Engineer: How does a nanobody grip a surface where aromatic and aliphatic side chains lie among acids and bases, when burying a charge costs it its water? The target is a bacterial DNA-binding transcriptional regulator of the MarR family.

Target sequence: MTGSDAYEAAGGLDRVIHEPARLLLTTALHSVDGSDFVFLQNLSGLTKGNLSSHLAKLEQAGYIAVTKTGAGRRARTWVELTGTGRAAVTEHWKHLDRLRALADVPHESADRSGTGP

Starting nanobody (VHH): EVQLVESGGGLVQAGGSLRLSCAASGFDISEYNSYWYRQAPGKQRVVVASIQTSGRTLYSNSVKGRFTISRDNAKNTVYLQMNSLKPEDTAVYYCARGPPGMDGDDAHWGQGTQVTVSS

Backbone model:
Amino acid sequence: MTGSDAYEAAGGLDRVIHEPARLLLTTALHSVDGSDFVFLQNLSGLTKGNLSSHLAKLEQAGYIAVTKTGAGRRARTWVELTGTGRAAVTEHWKHLDRLRALADVPHESADRSGTGP
Amino acid sequence: EVQLVESGGGLVQAGGSLRLSCAASGFDISEYNSYWYRQAPGKQRVVVASIQTSGRTLYSNSVKGRFTISRDNAKNTVYLQMNSLKPEDTAVYYCARGPPGMDGDDAHWGQGTQVTVSS
């Protein structure tokens, strides 16, 4: 991998997805057709308010669809990635993989190595 | 009175299978999301599977492809078929109508059923 490719990957990180909670949520949703609020809260460990806020940001970006059914104490929230959201999560991980590959480039021993061995 | 009674746990070798049952009374399981949780020694209780009122199912990554949640509305019973069991699956398994306070209903838990997977 060239340094130009790694640099472009880092500059392409989706800032809506690249936030600790939202990265966790979108990654979890990518592996399933959808989830509910209870399941997402349990997996994420987020408070109800924090989870609601992050889902709202993902919905505003067009990355998830939120469906509410029932009323009162029987109300249930279904959450799924949209097609756009699925593509964005996939692209985000591609960028992260390219950035990780930069960390695997061997460290060049420079003038400092002339003092050892 | 709302009650959930788990059964079907036991000792099984790795790679084996078990089927857990959760007999519900005092409510109609078709009207509520149902959940299986597990709690390993010294760990927090975590959700492993859910079946929604719509019939859609959810699984944690650790059990996906190995566990299958289902229900029989006529028997008012929820099931967890556990295949390809691993020692890491050792836990007390609980059936629930939902976690406490999440859907505006009081969550109800069964007593749990022990699953032990030996290597």

Analyst: Every structure and binding effect here is computed rather than measured. Numbering runs sequentially along each chain, without an antibody scheme. Each variant makes replacements in the template, meaning the best binder so far.

Engineer: Binder CDR2 residues Thr53 and Arg56 respectively graze target Arg76 and rest on target Trp78. I'm deciding whether to order T53L+R56L. Does it bind better or worse than the template?

Analyst: Worse; predicted binding drops. No reliable pose emerges. Losing arginine's contact with the indole ring may matter, but the two replacements share the result.

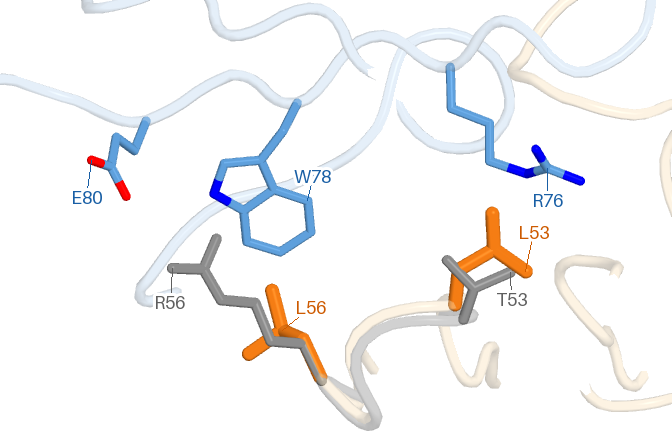
T53L+R56L laid onto the template's pose near target Arg76, Trp78 and Glu80, with old side chains gray, new ones orange and target residues blue. Each close-up shows one of several predicted models, with close polar atoms joined by dashes; the text counts only contacts that most of the models share.

Engineer: Comment on whether R56V alone, at that contact with target Trp78, favours or disfavours binding.

Analyst: It disfavours binding in the prediction, and its placement is uncertain. Arginine can lay its long chain and flat cationic tip against an aromatic ring, whereas valine probably lacks the reach.

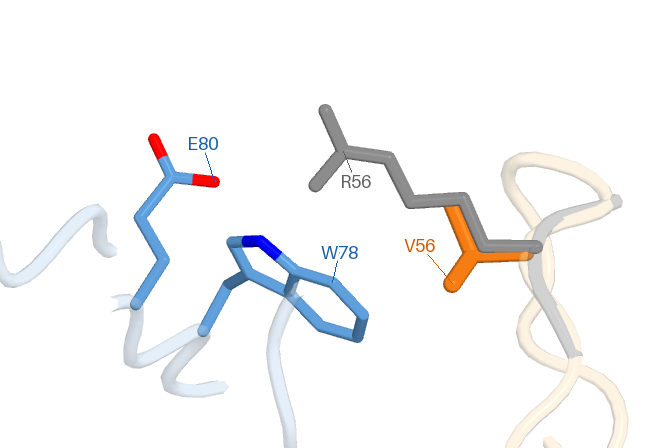
R56V overlaid on the template's pose, with target Trp78 and Glu80.

Engineer: Asn33 in CDR1 only brushes target Asp36 and Arg76. Would N33D be a stronger or a weaker candidate?

Analyst: Weaker, the modelling suggests, with no dependable pose. Repulsion from target Asp36 could outweigh any attraction to the arginine.

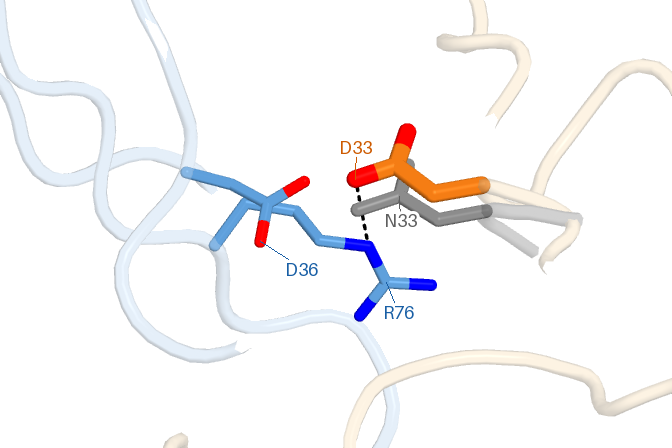
N33D beside target Asp36 and Arg76.

Engineer: Leu58 in CDR2 nestles against target Ser35, Phe39 and Trp78. Does L58H enhance binding?

Analyst: No, it reduces predicted binding. The new contacts are unresolved, but a flat, polar imidazole plausibly suits this largely aromatic patch less than an aliphatic side chain does.

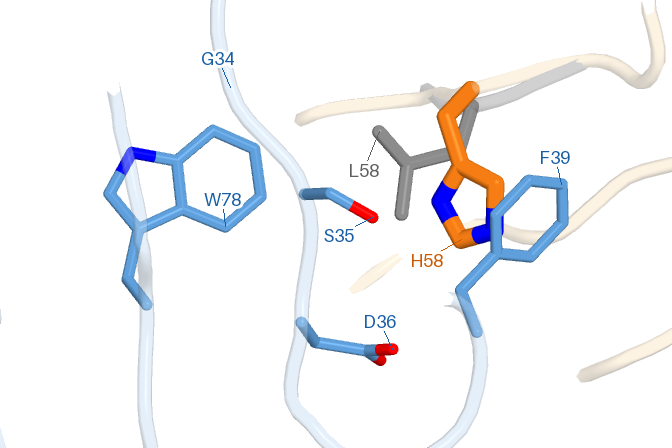
L58H on the template's pose, near target Ser35, Phe39 and Trp78.

Engineer: N33Y+T53H changes two binder residues that skim target Arg76, the first also skimming Asp36. Does it bind better or worse?

Analyst: Worse; computed binding falls, and no clear complex forms in the model. Rings may crowd positions that held small residues, though either replacement could be responsible.

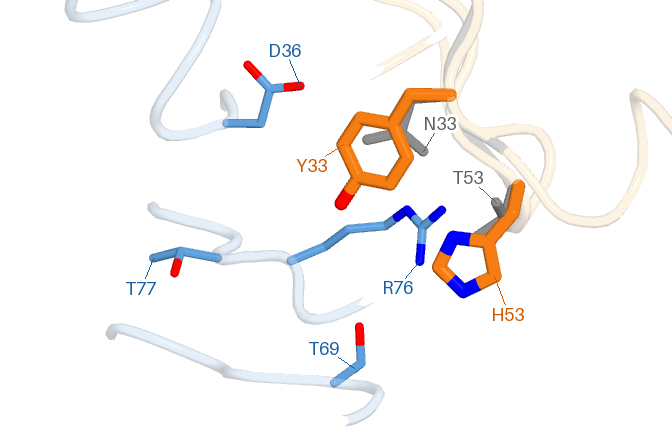
N33Y+T53H on the template's pose, near target Asp36, Arg76 and Thr77.

Engineer: Pro99 and Asp103 in CDR3 have no persistent target contact in this template. Does P99F+D103V favour or disfavour binding?

Analyst: It is predicted to disfavour binding. The pose is uncertain, and the old contacts don't explain the loss. Removing a proline and a charge might alter the loop's shape.

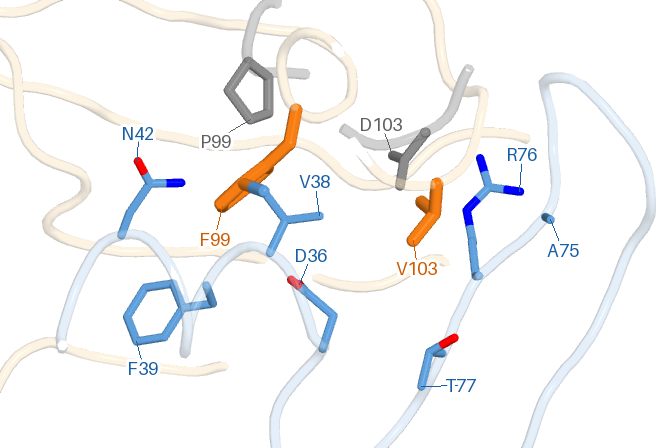
P99F+D103V with target residues including Val38, Phe39 and Arg76.

Engineer: Tyr32 in CDR1 lies against target Arg74 and hydrogen-bonds to it, while binder Asp103 has no regular partner. Would Y32W+D103E be stronger or weaker?

Analyst: Weaker, it seems from the prediction, which gives no trustworthy geometry. Tryptophan is bulkier and lacks tyrosine's hydroxyl, so it may disturb the arginine contact, but its effect isn't separated from the glutamate's.

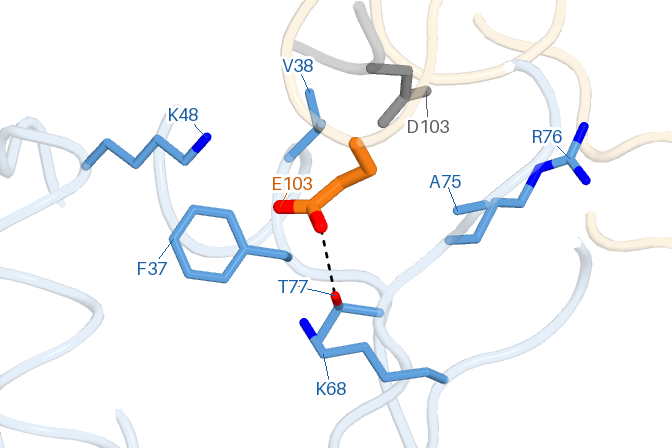
D103E with target residues including Phe37, Lys48 and Lys68.

Engineer: Binder Arg56 leans on target Trp78, and Met102 in CDR3 on target Phe37 and Val38. Does R56F+M102Q enhance binding?

Analyst: No, modelled binding is reduced, without a settled pose. Both packing sites change together, so neither takes the blame alone. Still, no variant with a hydrophobic replacement for binder Arg56 has matched the template.

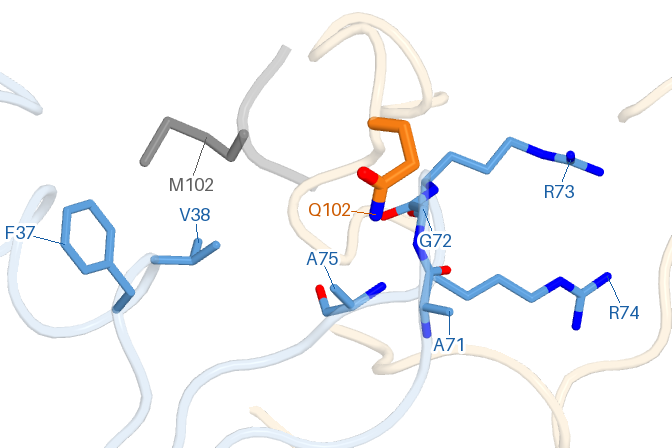
M102Q on the template's pose, with target Phe37, Val38, Arg73 and Arg74.

Engineer: Gln52 in CDR2 hydrogen-bonds to target Asp36 and touches Trp78. If I order Q52Y, should I expect better or worse binding?

Analyst: Worse; binding is expected to drop. The variant can't be placed reliably, but tyrosine is probably too large and rigid to reproduce glutamine's hydrogen bond.

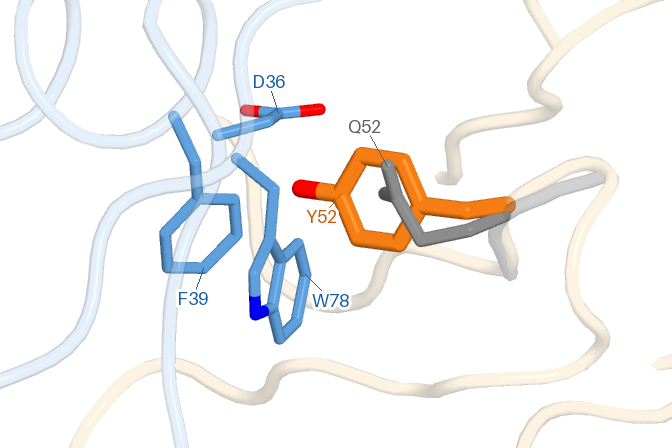
Q52Y on the template's pose, with target Asp36, Phe39 and Trp78.

Engineer: Asp105 in CDR3 forms a salt bridge with target Arg73. Comment on what D105K does to binding.

Analyst: It disfavours predicted binding. No firm pose is available, but reversing the charge likely turns an attraction into repulsion.

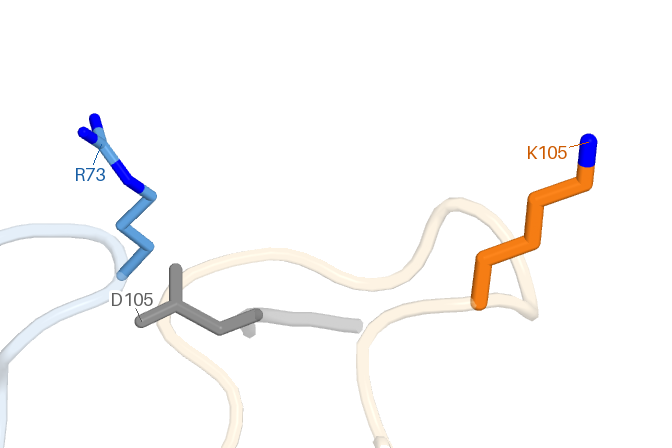
D105K on the template's pose, beside target Arg73.

Engineer: Back at binder Leu58, against target Ser35, Phe39 and Trp78, would L58I be a stronger or a weaker candidate?

Analyst: Stronger, by the prediction, and it becomes the template. Isoleucine meets the same residues, so the contacts alone don't explain the gain. Branching nearer the backbone may improve the fit or steady the strand while keeping the position aliphatic.

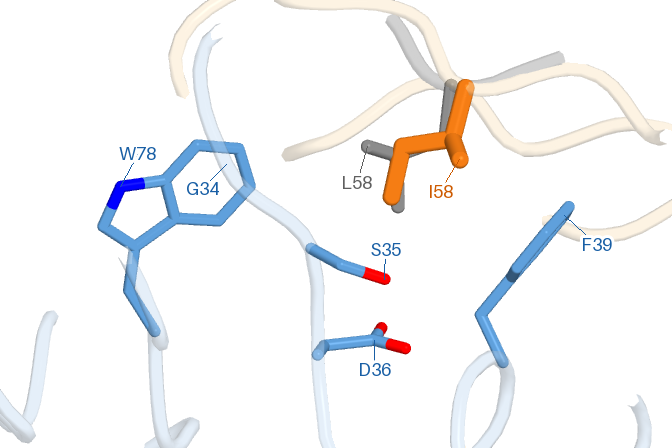
L58I among target Ser35, Phe39 and Trp78.

Engineer: Tyr35 in CDR1 hydrogen-bonds to target Asp36 and presses against both it and Val38. Does Y35S enhance binding?

Analyst: No, it greatly reduces predicted binding and leaves the pose undetermined. Serine keeps a hydroxyl, but presumably can neither reach the aspartate nor fill the space the ring leaves.

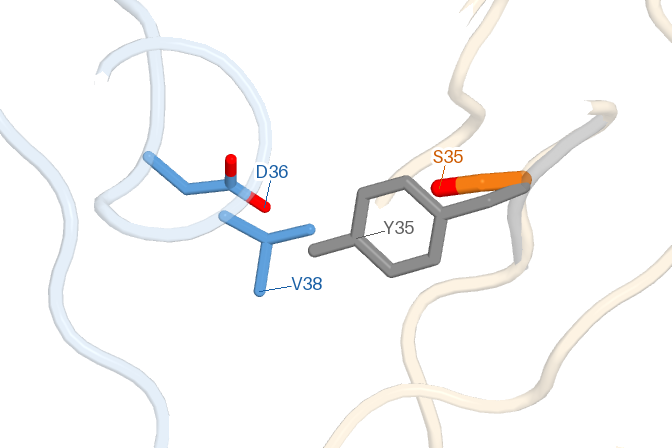
Y35S on the template's pose, with target Asp36 and Val38.

Engineer: Binder Ile58 now covers target Ser35, Phe39 and Trp78. Does I58Q bind better or worse than the template?

Analyst: Far worse; computed binding drops sharply, with no convincing pose. As with histidine, the likely cost is putting a polar group against a patch better served by hydrocarbon.

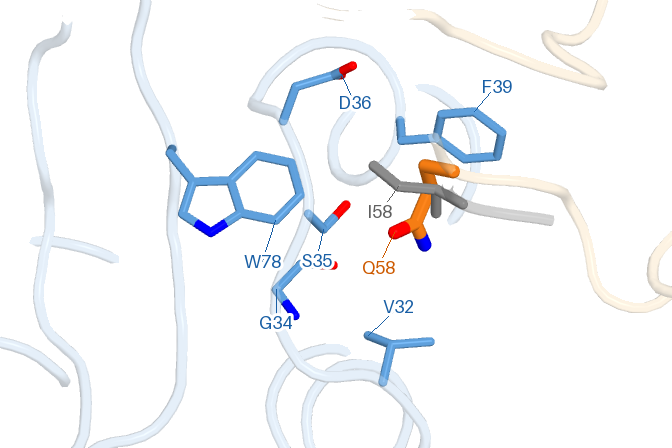
I58Q with target Ser35, Asp36, Phe39 and Trp78.

Engineer: In this template, binder Pro99 just reaches target Val38. Does P99F alone favour or disfavour binding?

Analyst: It disfavours binding in the model. Phenylalanine still only grazes target Val38, and binder Met102 loses its packing against target Phe37. The replacement may shift CDR3 without gaining useful contact in return.

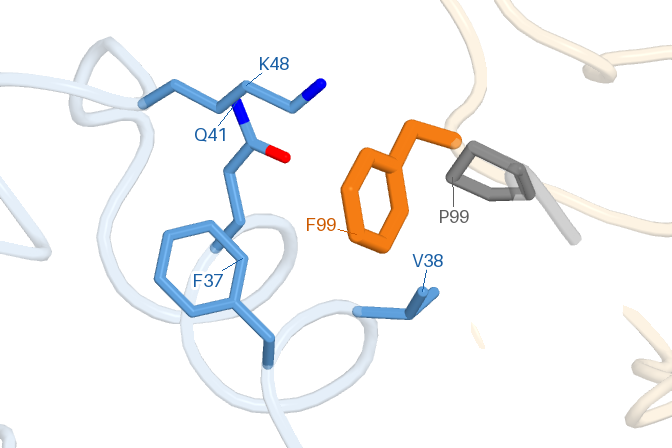
P99F with the template laid onto the variant's pose, near target Phe37, Val38, Gln41 and Lys48.

Engineer: The template's Met102 sits against target Phe37, and its backbone hydrogen-bonds to target Lys48. Would M102D be stronger or weaker?

Analyst: Stronger, the prediction indicates, so it joins L58I in the template. On the target, the aspartate packs against Phe37, Arg76 and Thr77, forms a salt bridge with Lys68, and hydrogen-bonds to Thr77's side chain and backbone. Its own backbone bonds to target Lys48 and the backbone of Ala75.

Elsewhere, binder Gln52 gains packing against target Asp36. Target Arg76 gains a hydrogen bond with binder Pro100's backbone but loses packing with binder Asn33. The carboxylate probably succeeds because a positive charge and hydrogen-bond donors replace the water it sheds.

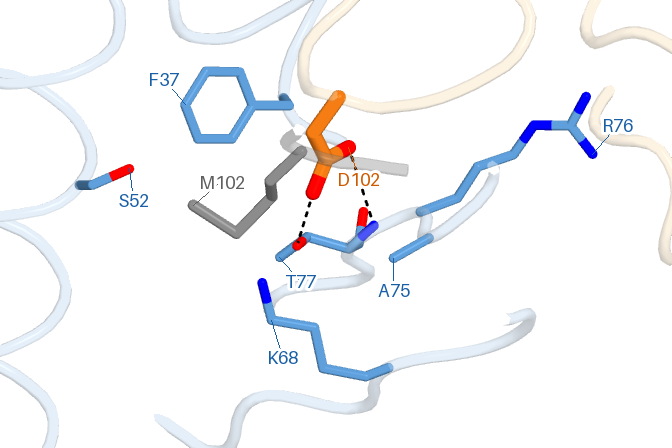
M102D with target Phe37, Lys68, Ala75, Arg76 and Thr77.

Engineer: Gly101 in CDR3 lightly touches target Arg73, Arg74, Ala75 and Arg76. Does G101D enhance binding?

Analyst: No, it lowers predicted binding. The aspartate merely brushes target Arg73, Ala75 and Arg76, forming no salt bridge. Nearby positive charge seems insufficient, and the loop may need glycine's small size or flexibility.

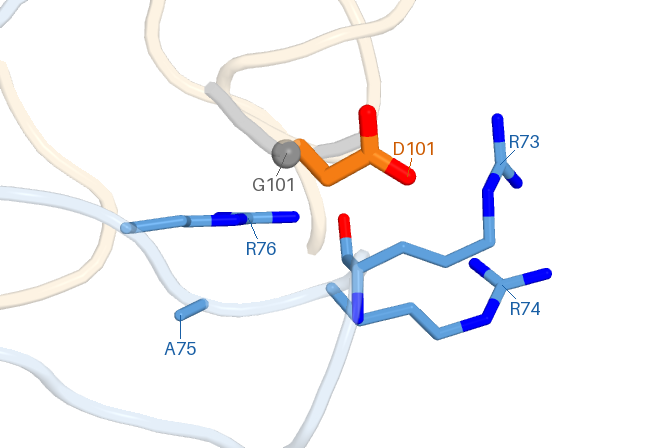
G101D beside target Arg73, Arg74, Ala75 and Arg76.

Engineer: In CDR3, Pro100's backbone hydrogen-bonds to target Arg76, while Ala107 makes no lasting contact. I'm considering ordering P100D+A107L. Does it bind better or worse?

Analyst: Better; predicted binding improves, and both replacements enter the template. Binder Asp100 forms salt bridges with target Arg74 and Arg76, and binder Leu107 settles against target Val38. Binder Tyr37 and Asp103 gain packing against target Asn42 and Lys48 respectively, and binder Gly104's backbone hydrogen-bonds to target Gln41.

In exchange, binder Ser50 loses its packing against target Phe39, and binder Asp102 its backbone bond with target Ala75. Charge pairing and added hydrophobic contact are both plausible causes, and neither is isolated.

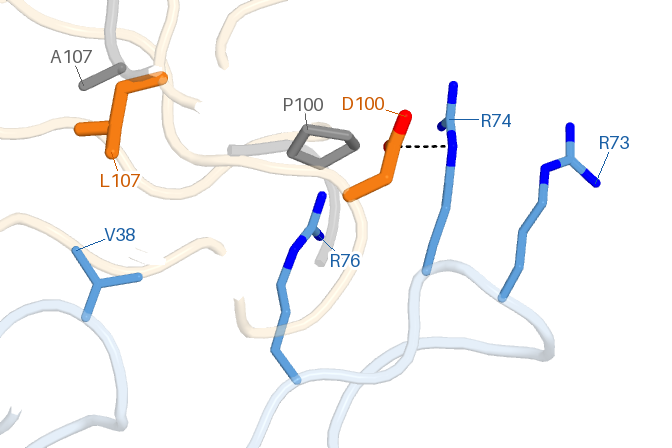
P100D+A107L with target Val38, Arg73, Arg74 and Arg76.

Engineer: Which design ranks highest overall?

Analyst: The one carrying L58I+P100D+M102D+A107L. It is predicted to bind far better than the start, with a confidently modelled interface.

Its sequence: EVQLVESGGGLVQAGGSLRLSCAASGFDISEYNSYWYRQAPGKQRVVVASIQTSGRTIYSNSVKGRFTISRDNAKNTVYLQMNSLKPEDTAVYYCARGPDGDDGDDLHWGQGTQVTVSS

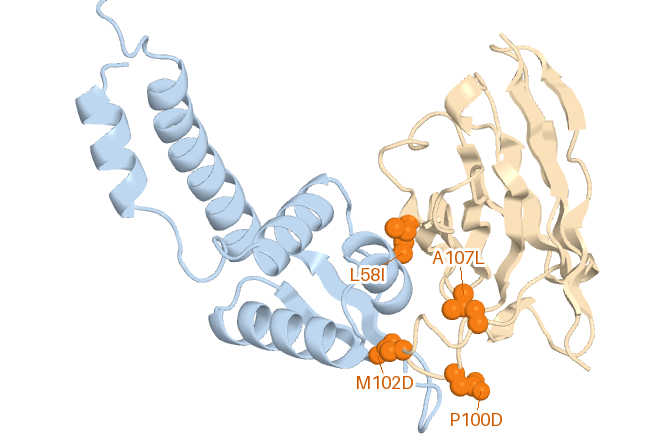
The whole final complex, with the target pale blue, the binder pale orange and side chains that differ from the start as orange spheres.

Engineer: What does this target want from a binder?

Analyst: The predictions favour close packing over its hydrophobic patch and well-placed acids along its basic edge. Target Phe39 and Trp78 suit an aliphatic residue at binder position 58, with isoleucine ahead of leucine. Binder Tyr35 and Gln52 supply hydrogen bonds to target Asp36, and binder Arg56 lies on target Trp78, also pairing with Glu80 in the final model. Binder Val47 and Leu107 add packing against target Phe39 and Val38 respectively, though neither is tested alone.

Along the basic edge, the favoured design pairs binder Asp102 with target Lys68 and Thr77, binder Asp100 with target Arg74 and Arg76, and binder Asp105 with target Arg73. Binder Glu31 and Tyr32 also hold target Arg74.

In the binder, the predictions argue against polar residues at 58, shortening Tyr35 or Arg56, aromatic rings at 52 or 99, and a positive charge at 105. They also disfavour aspartate at 33 or 101: an acid appears to help where it can reach specific partners, and merely lying near an arginine is not enough.